Student: What surface of the target does this antibody Fv cover? The target is a DUF7480 domain-containing protein from Enterobacterales.

Target sequence: MRPDETAYVSKKGEKICFTIPEAEDYQPVYIAINPRGRPPGEQTFTQYPPLRVDNGWLCIPPSFYPFPDSSSVPFIVETILHSSATNKPARTFVAGVGLSNGRVYAVPLTNKEITR

Starting heavy and light chains: VH: QVQLVQSGAEVKKPGASVKVSCKASGYTFTYYVIHWVRQAPGQGLEWMGTIITLNGGTNYAQKFQGRVSMTRDTSTSTVYMELSSLRYEDTAVYYCARQLPGKRKAGSGNGDNELGYWGQGTLVTVSS VL: QSVLTQPASVSGSPGQSITISCTGTSSDVRRRFVVSWYQQHPGKAPKLMIYEDSKRPSGVSSRFSGSKSGNTASLTISGLQAEDEADYYCFSLTDNLVSVFGGGTKLTVL

The predicted pose of the binder on its target:
Amino acid sequence: MRPDETAYVSKKGEKICFTIPEAEDYQPVYIAINPRGRPPGEQTFTQYPPLRVDNGWLCIPPSFYPFPDSSSVPFIVETILHSSATNKPARTFVAGVGLSNGRVYAVPLTNKEITR
Amino acid sequence: QVQLVQSGAEVKKPGASVKVSCKASGYTFTYYVIHWVRQAPGQGLEWMGTIITLNGGTNYAQKFQGRVSMTRDTSTSTVYMELSSLRYEDTAVYYCARQLPGKRKAGSGNGDNELGYWGQGTLVTVSS
Amino acid sequence: QSVLTQPASVSGSPGQSITISCTGTSSDVRRRFVVSWYQQHPGKAPKLMIYEDSKRPSGVSSRFSGSKSGNTASLTISGLQAEDEADYYCFSLTDNLVSVFGGGTKLTVL
Repeated sequence: MRPDETAYVSKKGEKICFTIPEAEDYQPVYIAINPRGRPPGEQTFTQYPPLRVDNGWLCIPPSFYPFPDSSSVPFIVETILHSSATNKPARTFVAGVGLSNGRVYAVPLTNKEITR
Repeated sequence: QVQLVQSGAEVKKPGASVKVSCKASGYTFTYYVIHWVRQAPGQGLEWMGTIITLNGGTNYAQKFQGRVSMTRDTSTSTVYMELSSLRYEDTAVYYCARQLPGKRKAGSGNGDNELGYWGQGTLVTVSS
Repeated sequence: QSVLTQPASVSGSPGQSITISCTGTSSDVRRRFVVSWYQQHPGKAPKLMIYEDSKRPSGVSSRFSGSKSGNTASLTISGLQAEDEADYYCFSLTDNLVSVFGGGTKLTVL
């Protein structure tokens, strides 16, 4: 099992985007976006999201998930990516997203958030 | 009107490969994923995997990992399932199925497991 | 490693109600799972009857209802009719992106 990777986060227009190093043909098959501290039984996720990696970036448009302009807690974004090649392992990225007055910044993850 | 039309029946020898096609019409092809499900004679349904038509991403059942390959051609609105190293127990009807609409936003449901539109099925027979 | 357990068969008389269960393994309790139900008559492709645990697609009789409590989903068919005689499958996503069908339940209408 590959360990979780972390990603650089930035805002590109209205989208919140994450770098996917060495993306190759990997594409997202799962994404979970939850405020930090939400109980596991209350967390939400989307399987087979209508998202794609383009040029090493995975971008989340507001039409998919409308992040608030400000939040007192970060949002934890987890995505699982698969390659179409038969022998390549899944990749998991986890990112902490801080939001303040329409600006986005990376937030350090806890050990539990990284290892899961 | 949503339609999924599959390629015709095939007879293969053990050790060969088979590639089944599923042509979609009546909707925007890249908006919905396609699942592949098989059913051996007298047996239950078995999920094989899913292809995301938008990005080509795939998710395979562990049993088929290494033997199955799912691809799509957006210019023809067609998905393909290829199963290699065929065995007698791979004799089955193979179905493609599309999800129901309405899964375009995060958190609208807890998962995508609605197989609302089914192809007619493709019988693959593995015999010597 | 996820398994969905269904009874192999159930039976009922015309007009009665019956319930078919679908139980996930204990490893699935840490995450929510979403269940759909399929009816299959011999020689035909499956037909979606219930999605998102309890919702009916357009064109499915209100005699079919679904519910879920903990790790167990249930399909209830009220007012049984002869055409309800078929195989019934539950289908679920598990927390590892594994989708799996239950083993199937043969419904006999006596």

Tutor: It covers several strands and their neighbouring loops. The strands include target Q27, Y30 and H82, while the loops supply the stretch from F45 to P50, plus F64 and Y65. Numbering is sequential along each chain, not by an antibody scheme. All structures and outcomes here are computed, not measured.

Student: Taking each mutant against the running best, does light R30->H strengthen the hold on the target?

Tutor: No, predicted binding gets weaker. Light R30, in CDR-L1, only grazes target P40, and with histidine the antibody cannot be placed reliably. So faint a contact does not explain the loss. Arginine stays.

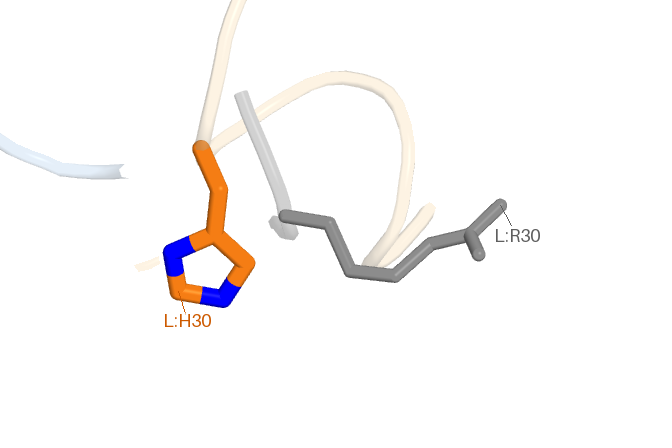
Light R30->H, with no target residue near enough to draw; close-ups show the old side chain in gray, the new in orange and target residues in blue. Here and below, any dashes link polar atoms that lie close in one sampled model; the text follows the consensus of the predictions, so the two can differ.

Student: Light L97->Y would impair recognition of the target. True?

Tutor: True, recognition is predicted to suffer. Light L97, in CDR-L3, rests against target Y30 and Q47, whereas the mutant has no dependable binding arrangement. The longer, rigid tyrosine may not fit where leucine does, so leucine is kept.

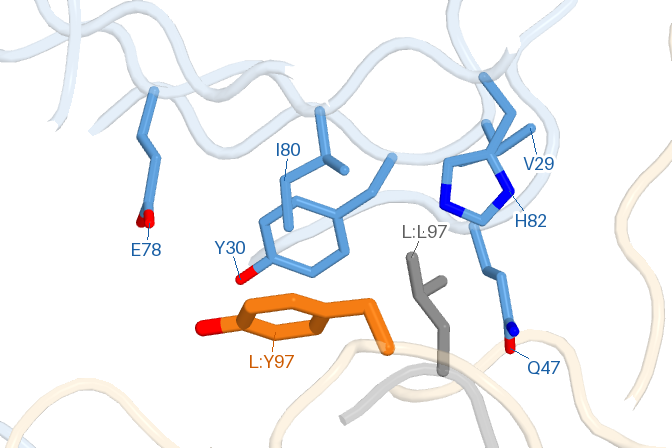
Light L97->Y, with target residues including Y30, Q47 and I80.

Student: Would heavy N55->L make the binder better?

Tutor: Probably not; it looks worse. Heavy N55, in CDR-H2, touches target Q27 and R52 and hydrogen-bonds to the backbone of target L51. The mutant's placement is uncertain, but leucine's side chain cannot make that bond, which may contribute. Asparagine remains.

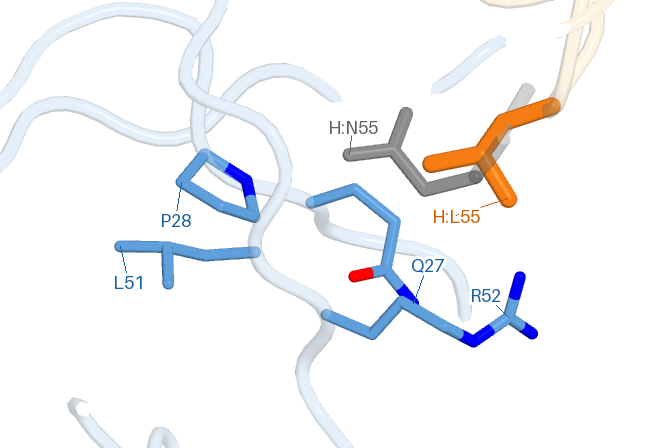
Heavy N55->L beside target Q27, L51 and R52.

Student: Would heavy V33->N be a stronger or a weaker candidate for binding?

Tutor: Far weaker, by the prediction. Heavy V33, in CDR-H1, lies against target Y48, and no convincing complex emerges with asparagine. A polar amide is plausibly a poor substitute for a compact, nonpolar group beside that ring. Valine stays.

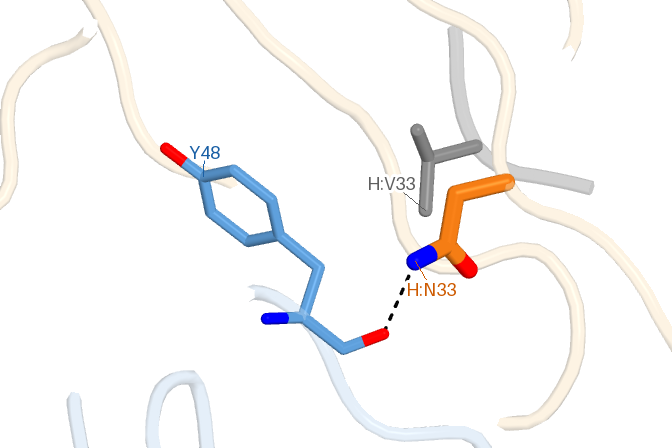
Heavy V33->N beside target Y48.

Student: Is heavy I52->Y something I'd regret ordering?

Tutor: Probably; predicted binding gets much worse. Heavy I52, in CDR-H2, nestles against target V29 and Y48. With tyrosine, the binding mode is unresolved. I suspect the ring is too bulky for that space, and the running best keeps isoleucine.

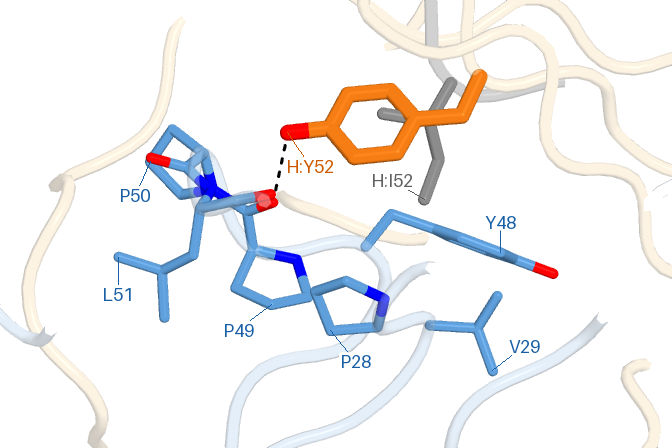
Heavy I52->Y, with target residues including V29, Y48 and P50.

Student: Does heavy L54->W strengthen the antibody's grip?

Tutor: Yes, predicted binding strengthens, and this mutant becomes the running best. Leucine at this CDR-H2 position contacts target P50 and L51. Tryptophan spreads across target Y48, P49 and P50 and hydrogen-bonds to the backbone at P49 and L51, while its own backbone bonds to target R52. Heavy T58 also gains a hydrogen bond to target S84. A broad ring with an NH donor seems well suited to a loop offering prolines, a tyrosine and accessible backbone.

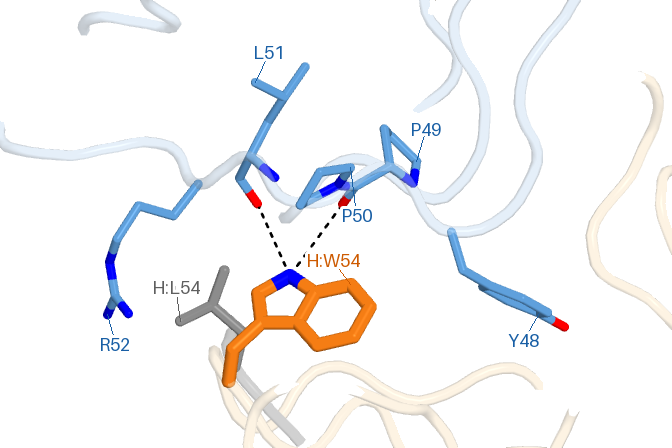
Heavy L54->W alongside target Y48, P49, P50, L51 and R52.

Student: On that background, heavy I52->K would impair recognition. True?

Tutor: True, and the predicted loss is large. Heavy I52 still sits against target Y48, and the lysine mutant cannot be positioned with confidence. Burying a charge there would probably be costly. Since tyrosine also fares badly, the site seems to prefer a moderately sized aliphatic residue. Isoleucine stays.

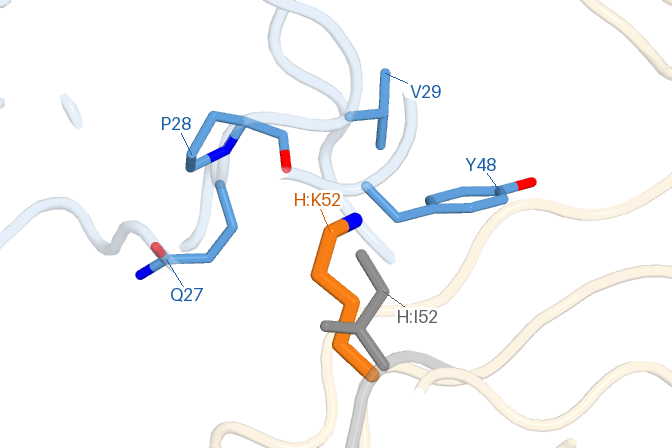
Heavy I52->K laid onto the earlier design's pose, with target Q27, P28, V29 and Y48.

Student: Would heavy G57->L make the binder better?

Tutor: Probably, yes. Glycine at this CDR-H2 position only brushes target S84, whereas leucine settles against both Q27 and S84, apparently filling unused space. Elsewhere, light R32 and V34 gain contact with target F45, and the backbone of light L97 bonds to target Q47. In exchange, heavy T50 loses a hydrogen bond to target Y48, and heavy W54 loses its packing and bond with target P49. The predicted benefit may therefore reflect wider readjustment as well. The running best now carries heavy W54 and L57.

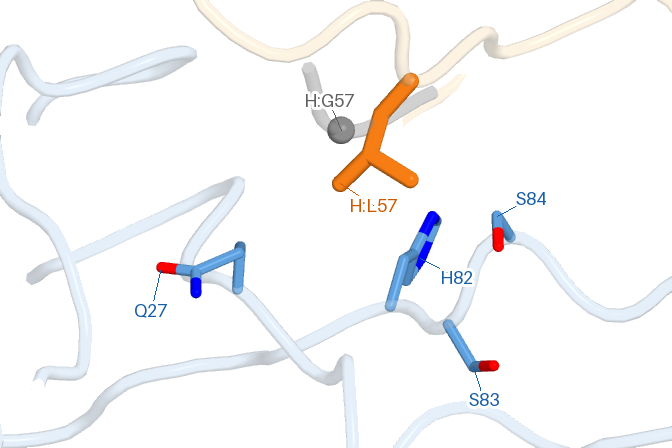
Heavy G57->L near target Q27, H82, S83 and S84.

Student: Would heavy V33->S be a stronger or a weaker candidate?

Tutor: Much weaker, the prediction suggests. Valine leans on target Y48, while serine leaves the complex poorly defined. Both asparagine and the smaller serine do badly here, so I infer that losing nonpolar contact matters more than crowding. Valine is retained.

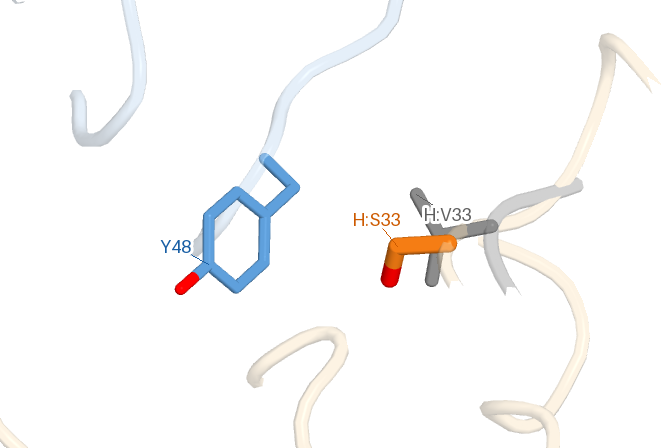
Heavy V33->S beside target Y48.

Student: Would I regret ordering the reversal, heavy W54->L?

Tutor: Probably; computed binding falls sharply. In the running best, heavy W54 lies against target Y48, and with leucine no trustworthy placement emerges. Tryptophan thus matters even without its bond to target P49, which suggests that its reach to Y48 is important. It stays.

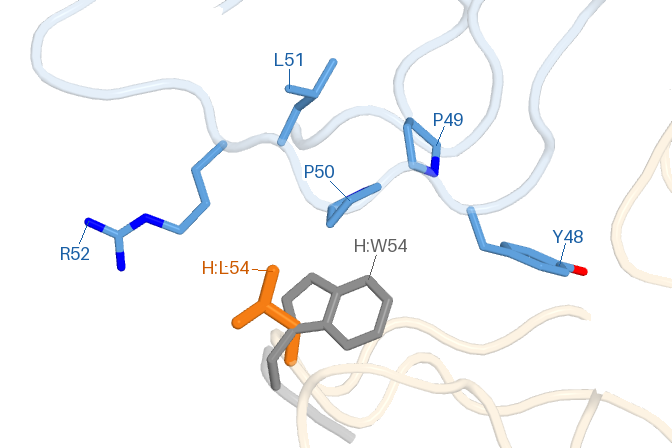
Heavy W54->L alongside target Y48, P49, P50, L51 and R52.

Student: Does heavy N55->T strengthen binding?

Tutor: No, binding is expected to weaken. By now heavy N55 only skims target Q27, and threonine makes fuller contact with it, so the contacts don't explain the result. With leucine also disfavored, asparagine may suit the shape of this loop. It is kept.

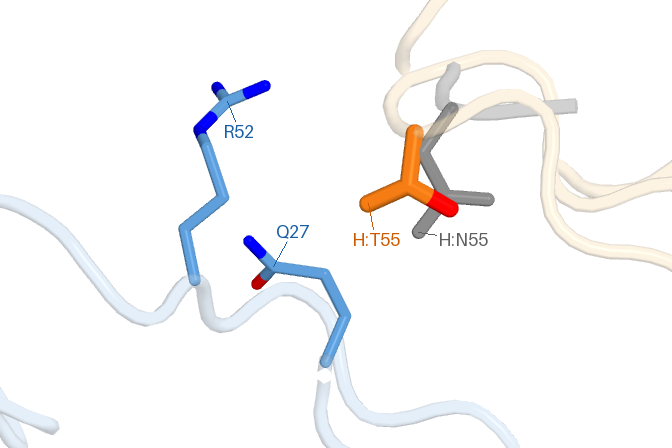
Heavy N55->T beside target Q27 and R52.

Student: Heavy G111->D would impair recognition. True?

Tutor: True, as modelled. Neither residue at this CDR-H3 position keeps a steady contact with the target, but the antibody shifts. Heavy P101 meets target Y48, light R32 hydrogen-bonds to target Q43, and the backbone of light T94 bonds to target Q47. Meanwhile, heavy R104 leaves target P50, and heavy A106 loses its backbone bond to target F64 and its packing against Y65. Glycine's flexibility may let the loop reach those residues, and the running best keeps it.

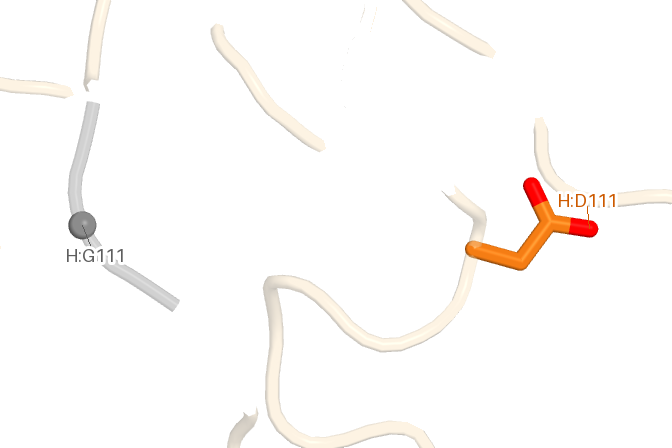
Heavy G111->D, with the old binder laid onto the new pose and no target residue near enough to draw.

Student: Would heavy T50->S make the binder better?

Tutor: Probably not; it looks worse. Threonine, in CDR-H2, presses against target Y48. Serine hydrogen-bonds to it instead, but heavy N59 loses its own bond to that tyrosine, and light L97 loses its backbone bond to target Q47. The new bond apparently cannot repay the missing methyl group and the disturbed neighbours. Threonine stays.

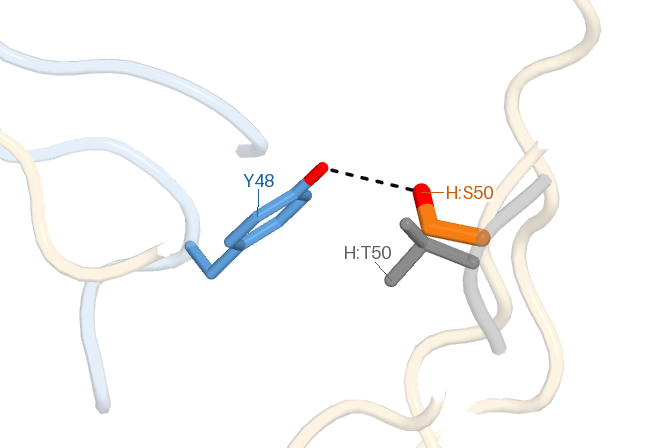
Heavy T50->S beside target Y48.

Student: Would light S99->Y be a stronger or a weaker candidate?

Tutor: It is predicted to be far weaker. Serine, in CDR-L3, scarcely reaches target Q47, and tyrosine makes only glancing contact with Q47 and Y48. Again the bonds from heavy N59 to target Y48 and from the light L97 backbone to target Q47 disappear. The large ring probably disrupts its surroundings while adding little packing, so serine remains.

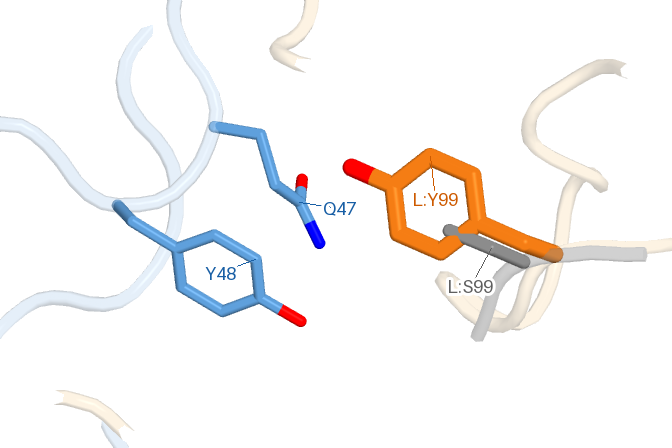
Light S99->Y near target Q47 and Y48.

Student: Which design comes out best overall?

Tutor: The one carrying heavy L54->W and heavy G57->L, with the light chain unchanged. It is predicted to be far better than the start, though confidence in its interface is only moderate.

Final sequences: VH: QVQLVQSGAEVKKPGASVKVSCKASGYTFTYYVIHWVRQAPGQGLEWMGTIITWNGLTNYAQKFQGRVSMTRDTSTSTVYMELSSLRYEDTAVYYCARQLPGKRKAGSGNGDNELGYWGQGTLVTVSS VL: QSVLTQPASVSGSPGQSITISCTGTSSDVRRRFVVSWYQQHPGKAPKLMIYEDSKRPSGVSSRFSGSKSGNTASLTISGLQAEDEADYYCFSLTDNLVSVFGGGTKLTVL

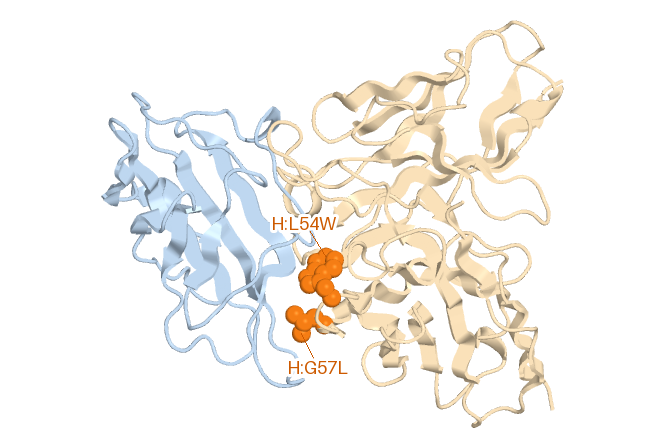
The whole final complex, with the target pale blue, the binder pale orange and the side chains from heavy L54->W and G57->L as orange spheres.

Student: So what does this target want from a binder?

Tutor: The predictions favor a snug, largely nonpolar surround for target Y48: compact aliphatic side chains at heavy 33 and 52, threonine at heavy 50 and tryptophan at heavy 54, with heavy N59 supplying a hydrogen bond. They also favor leucine at heavy 57, reaching target Q27 and S84, and at light 97, lying against target Y30 and I80 while its backbone bonds to Q47.

Light R32, V34 and L93 cover target F45, light R31 forms a salt bridge with target E78 despite the nearby like charge of R116, and heavy R104 and A106 reach target P50, F64 and Y65. No mutant tests those binder positions directly.

The predictions argue against small polar residues at heavy 33, serine at heavy 50, tyrosine or lysine at heavy 52, a return to leucine at heavy 54, and tyrosine at light 97 or 99. They also favor keeping light R30, heavy N55 and heavy G111: a residue that makes little contact is not necessarily free to change.